The starting design was a 122-residue nanobody, modelled against a DinB-like domain-containing protein from Algoriphagus.

Target sequence: MEEANRIKSLFAKQFDGKPWLGVNFTEKLQEVTPEMAAYKITPDTNSIWEILNHIIGWREVVLQGFPQNGYITPSHNYLHPVENTSYLEWEHTLVRLKDSQQDWTEFFETLDESIFDQPFGDKPYTYYELMLGILHHDIYHLGQISLLIKLIPKRLK

Starting nanobody: EVQLVESGGGVVQPGGSLRLSCAASGFTFSLSYMYWYRQAAGIERELIASITTRGRILYVDSVKGRFTISRDNSENTMYLQMNSLRAEDTGLYYCARLKLPSDHSDAVGLYWGQGTLVTVSS

Modelled complex:
Amino acid sequence: MEEANRIKSLFAKQFDGKPWLGVNFTEKLQEVTPEMAAYKITPDTNSIWEILNHIIGWREVVLQGFPQNGYITPSHNYLHPVENTSYLEWEHTLVRLKDSQQDWTEFFETLDESIFDQPFGDKPYTYYELMLGILHHDIYHLGQISLLIKLIPKRLK
Amino acid sequence: EVQLVESGGGVVQPGGSLRLSCAASGFTFSLSYMYWYRQAAGIERELIASITTRGRILYVDSVKGRFTISRDNSENTMYLQMNSLRAEDTGLYYCARLKLPSDHSDAVGLYWGQGTLVTVSS
């Protein structure tokens, strides 16, 4: 499973290793407190916490969709509003992210690469594109999170 | 339909113990993150304990060492063992479950039980 191992390695490096881009997820999230995570720069922007819920939600739904050859995009797009901003709620969100990372790592370890070129259900992409898409999705949103950290008022840092 | 039914609440003296149960149905329990919240009079519900599908456990500081969360996936039941109870532990205790993509629900957040009352008489 040579290509699955390469994708797994890139995904792991981006999460808590030394990725080519230089910034990993866990390192960046260590800069974030619950108050920073809940803060919205404007009413129309997503908070860091909402973006993280979105990342976790998509990681979970895509993985759960493989046995069923599909998933449904909900109207909320996993951008769940944050009503309770306690430190425990934030720690739980981070634990949920960590669990999703382990779930994906184990998936790549057992993956049969023969599926890579097959269409994923009725979606306009292959299983391979979907799996790389999870990595691309993480990188895309890490950029948003990094920018939001810089934009959040210093009084919340 | 997702259902969460708490039981095991009651009246107990300070220093006493209670064991709460949360019977779950209508979803794949073993694949769900499960939570205990409590609500004292005049206060918002607070998360006090959580347990993940992988067995990672978190507690709020005020209950660490006194409360133990656990789950039995074969019985679709979550538990909260509450020891060394204090007057400030008095409140309505809810089990909750994070909504999953497979639930096909447009509502966001958590599924809640109706709660079970714990009274620690001072």

All structures here were predicted, and each outcome reflects a computed assessment of the interface rather than a measurement. Residues are numbered sequentially along each chain, without an antibody scheme.

The nanobody lay mainly along a target helix spanning L88 to E106. Its framework residues Y37 and L47 met the end bearing L88 and E89, while Y35 and Y33 of CDR1 touched target H92 and R96, respectively. CDR2 followed the helix to an acidic patch formed by target D99, D103 and E106. CDR3 reached toward a target loop containing H76, Y78 and H80. This design was the first running best.

## Variant 1: R56K

In CDR2, R56 formed a salt bridge with target D99, hydrogen-bonded to Q102, and lay against V95 and the like-charged K98. With lysine in its place, predicted affinity fell sharply. The variant could not be placed reliably on the target. Positive charge alone was apparently insufficient, perhaps because lysine lacks arginine's broad, flat end.

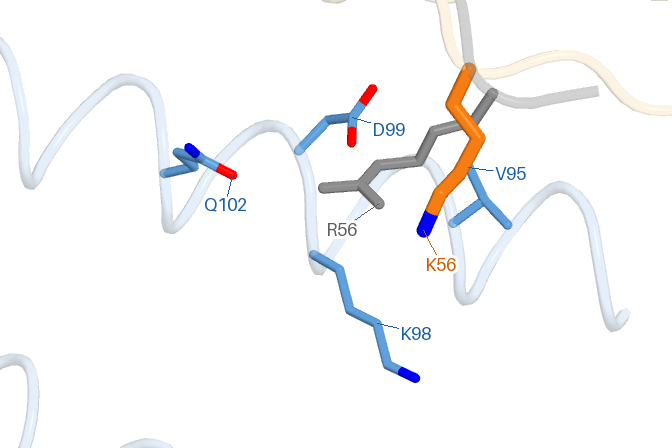
R56K beside target V95, K98, D99 and Q102, with the old side chain gray, the new one orange and target residues blue. Dashes in these pictures mark polar contacts in a single prediction; the description keeps to bonds found in a majority of the models.

## Variant 2: T52K

T52, also in CDR2, rested against target D99 and hydrogen-bonded to it. The substitution to lysine was computed to be strongly unfavorable, and no dependable binding geometry emerged. Although lysine complements aspartate in charge, its long chain probably did not fit where a short hydroxyl-bearing residue had sat.

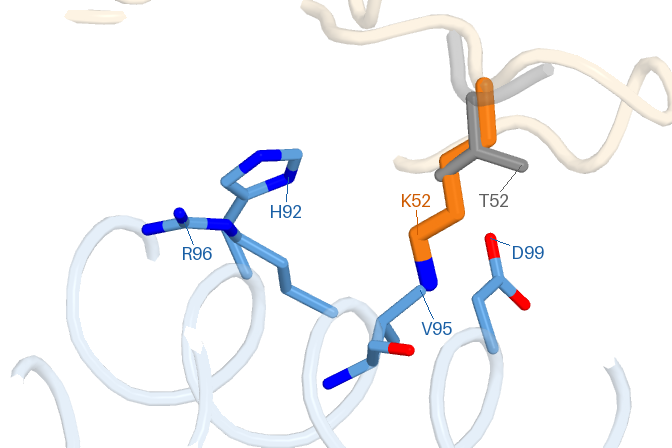
T52K laid onto the earlier design's pose, with target H92, V95, R96 and D99.

## Variant 3: Y33K

This substitution put lysine in place of the CDR1 tyrosine that leaned on target R96. A large fall in predicted affinity followed. The modelled complex was too uncertain to show new contacts, but losing an aromatic surface and bringing a positive charge near arginine were both plausible costs.

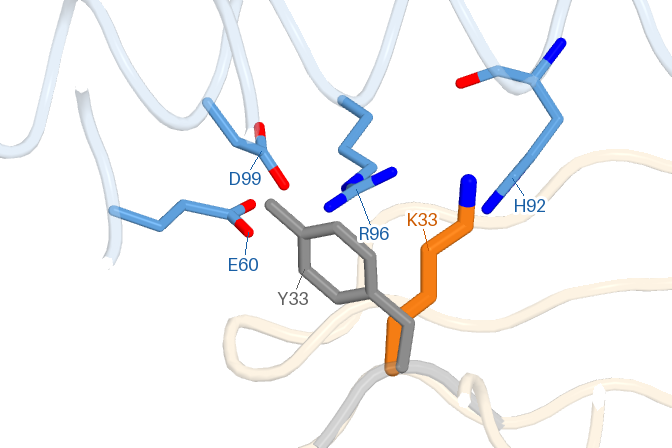
Y33K superimposed on the earlier pose, near target E60, H92, R96 and D99.

## Variant 4: L58Y

L58 of CDR2 nestled among target L88, E91, H92 and V95. Tyrosine here was computed to be highly unfavorable, leaving the nanobody's position unresolved. Leucine likely matched this stretch of helix in a way that a longer, rigid ring with a polar tip could not.

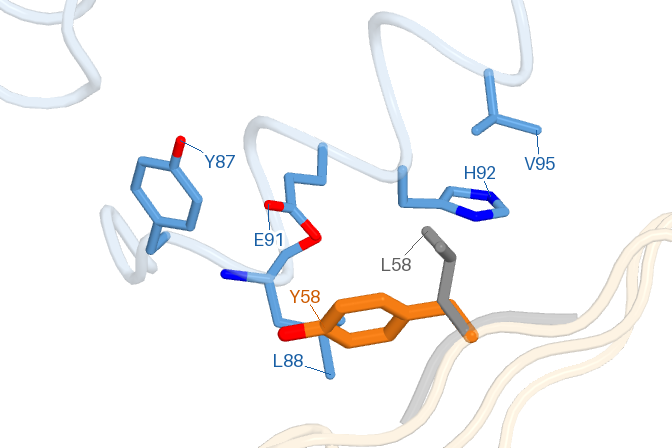
L58Y placed in the earlier pose, among target Y87, L88, E91, H92 and V95.

## Variant 5: R54D

R54 in CDR2 made salt bridges to target D103 and E106 and also touched D99 and Q102. When aspartate reversed its charge, predicted affinity fell steeply. No trustworthy arrangement was obtained. The likely cause was the loss of the salt bridges, compounded by repulsion from the acidic patch.

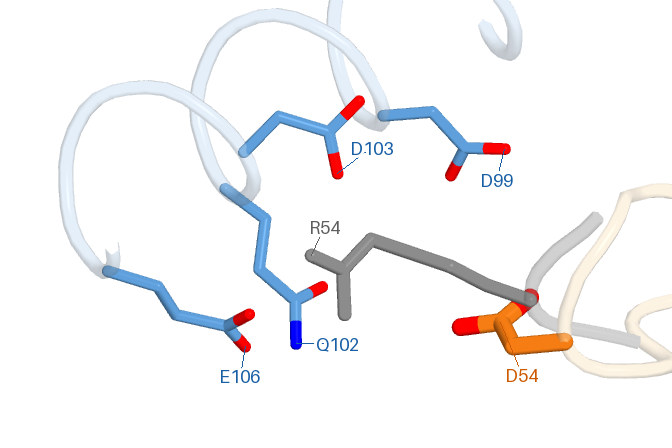
R54D overlaid on the earlier pose, facing target D99, Q102, D103 and E106.

## Variant 6: T52S

Serine removed a methyl group from the CDR2 threonine that touched and hydrogen-bonded to target D99. Predicted affinity rose, and T52S was carried forward in the new running best.

S52 kept the hydrogen bond but no longer packed against D99, and binder S50 lost its hydrogen bond to target H92. These losses do not explain the gain, though a smaller side chain may have let CDR2 settle more comfortably.

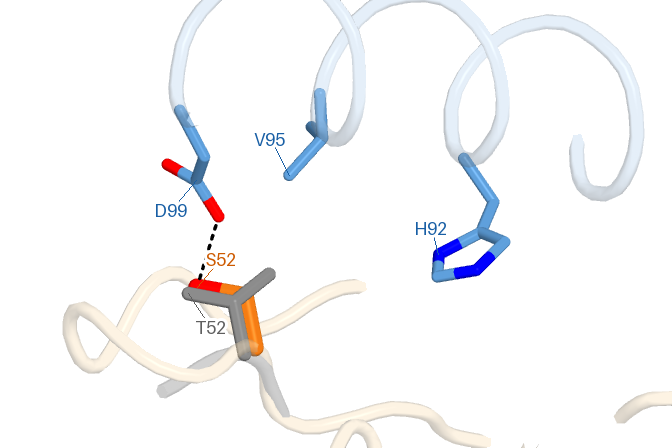
T52S with target H92, V95 and D99.

## Variant 7: T53Y

The neighboring CDR2 residue, T53, only grazed target D99. Replacing it with tyrosine in the T52S design was computed to be strongly unfavorable, so the substitution was not kept. The prediction offered no reliable contacts to interpret. The ring may have been hard to accommodate in this particular design.

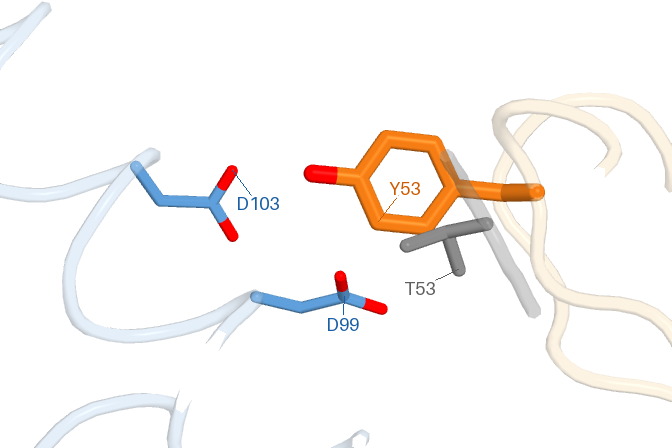
T53Y laid onto the earlier pose, beside target D99 and D103.

## Variant 8: S105P

S105 in CDR3 had no consistent contact with the target. Proline brought a large rise in predicted affinity, and the running best became T52S+S105P.

P105 packed against target I72, while binder D106 gained a backbone hydrogen bond to target H76. Proline offers a nonpolar ring and restricts the backbone, so it may have both covered the isoleucine and held CDR3 in a shape suited to the target loop.

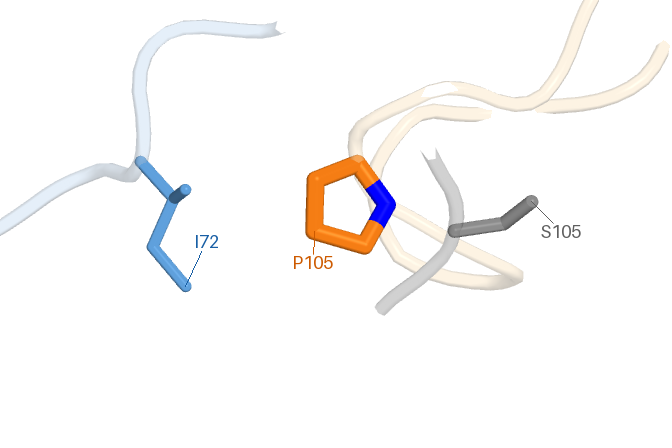
S105P next to target I72.

## Variant 9: L31R

L31 in CDR1 made no lasting contact with the target. Exchanging it for arginine left predicted affinity about the same, and leucine was retained. R31 found no steady partner either, which probably explains why so different a side chain mattered so little.

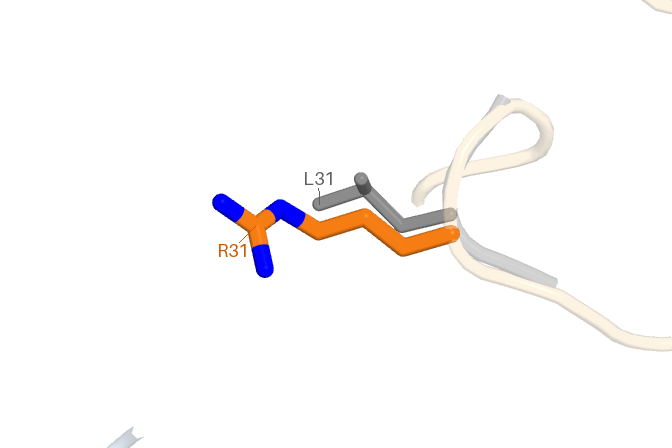
L31R, with no target residue near enough to be drawn.

## Variant 10: R54K

Here lysine replaced the CDR2 arginine that paired with target D103 and E106. The substitution was computed to be roughly neutral, and the running best kept arginine. K54 reproduced the salt bridges, along with the packing against target D99 and Q102. Taken with R54D, this suggested that the position needed a long, positively charged side chain, with either one serving.

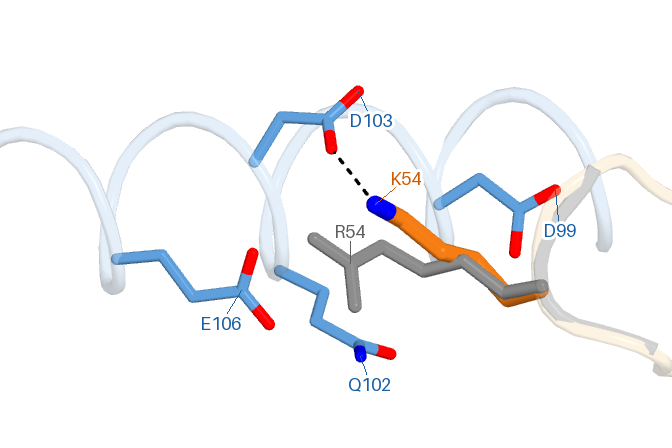
R54K with target D99, Q102, D103 and E106.

## Variant 11: D106Y

D106 of CDR3 sat against target S75, hydrogen-bonding to its side chain and backbone, and also made the backbone hydrogen bond to target H76. Predicted affinity fell greatly with tyrosine.

Y106 lay against target P74 and S75 but made none of those bonds, although binder P105 picked up a backbone hydrogen bond to H76. The ring's packing seemingly could not replace the compact polar network around aspartate.

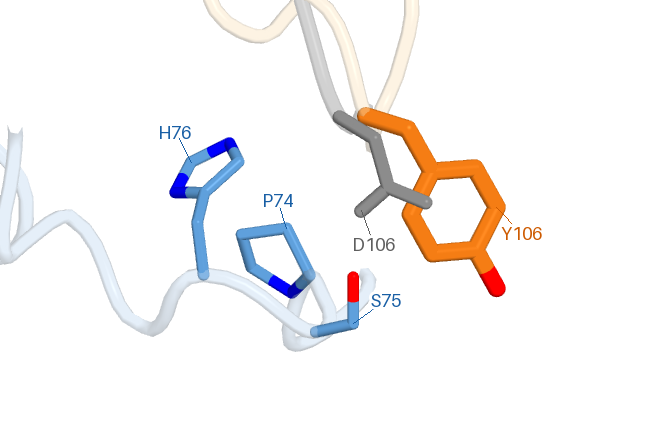
D106Y alongside target P74, S75 and H76.

## Variant 12: L110F

L110, further along CDR3, had no stable partner on the target. The substitution to phenylalanine was computed to be unfavorable. F110 had no such partner either, so the contacts leave the result unexplained; an effect on the shape of CDR3 is one possibility.

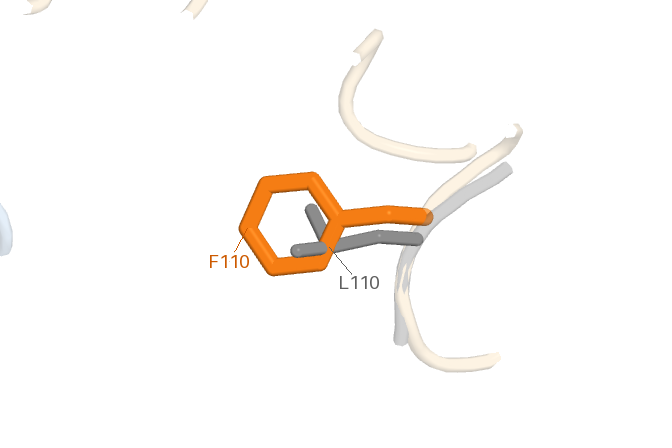
L110F, with no target residue close enough to show.

## Variant 13: R56Y

Tyrosine replaced the CDR2 arginine that bonded to target D99 and Q102 and lay across V95 and K98. Predicted affinity was essentially unchanged, and R56 stayed.

Y56 touched only target V95. Relief of the repulsion from K98, together with packing by a flat ring, may have offset the lost polar contacts. The contrast with R56K hinted that shape mattered more than charge, though lysine was tested before T52S+S105P were present.

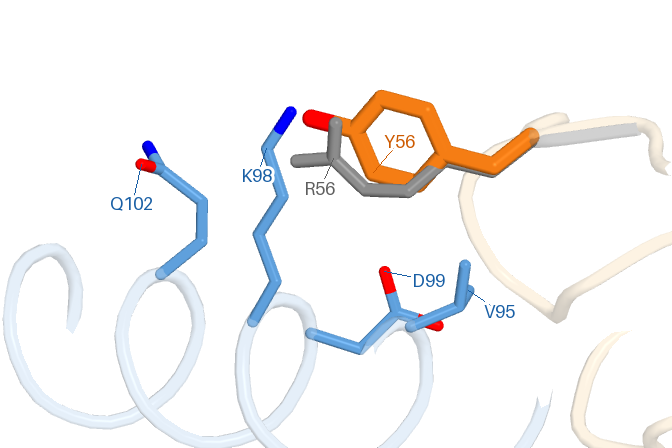
R56Y near target V95, K98, D99 and Q102.

## Variant 14: Y33Q

In the running best, Y33 of CDR1 contacted target H92, R96 and D99 and hydrogen-bonded to D99. Glutamine was computed to be very unfavorable, and the complex had no well-defined arrangement. Since a neutral replacement had now fared badly as well as a charged one, loss of the tyrosine ring was the likeliest shared cause.

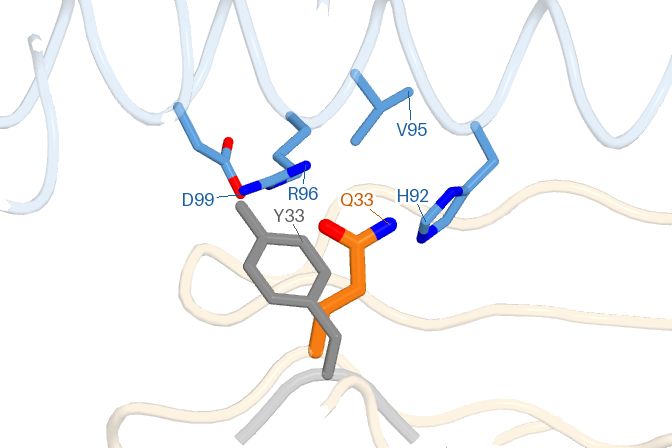
Y33Q with target H92, V95, R96 and D99.

## Variant 15: T53Y

T53 in CDR2 still only brushed target D99, and this time tyrosine entered a design carrying T52S+S105P. Predicted affinity rose, and the variant became the running best.

Y53 packed against target D99 and D103 and hydrogen-bonded to D103, which threonine had not reached. The only sequence difference from variant 7 was S105P. A better-anchored CDR3 may have steadied the nanobody enough for the ring to make useful contacts, an example of how one substitution's effect can depend on another.

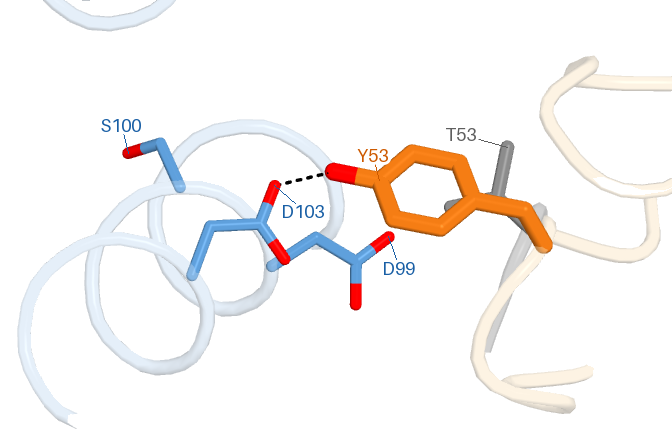
T53Y beside target D99, S100 and D103.

## The resulting design and its interface

The overall best carried T52S+T53Y+S105P. Its predicted affinity was far above that of the start, and its interface was modelled with confidence.

Final nanobody: EVQLVESGGGVVQPGGSLRLSCAASGFTFSLSYMYWYRQAAGIERELIASISYRGRILYVDSVKGRFTISRDNSENTMYLQMNSLRAEDTGLYYCARLKLPSDHPDAVGLYWGQGTLVTVSS

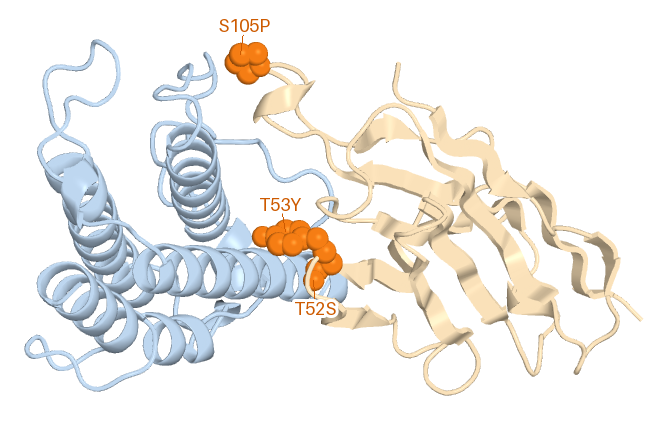
The whole final complex, with the target pale blue, the binder pale orange and side chains that differ from the start as orange spheres.

The predictions favor a binder that holds both the target's helix and its nearby loop. Along the helix, they favor tyrosine at binder position 33, leucine at 58, a small hydroxyl-bearing residue at 52, and arginine or lysine at 54 facing the acidic patch. Position 56 accepts arginine or, in the T52S+S105P design, tyrosine. Binder Y35, Y37, L47, L98 and V108 also carry contacts, but were not varied.

At the loop, the predictions favor proline at binder position 105 against target I72, and aspartate at 106 for hydrogen bonds to target S75 and H76. With that proline present, they also favor tyrosine at 53. They argue against a negative charge at 54, giving up the ring at 33, lysine at 52 or 56 despite the nearby target D99, and aromatic replacements at 58, 106 or 110.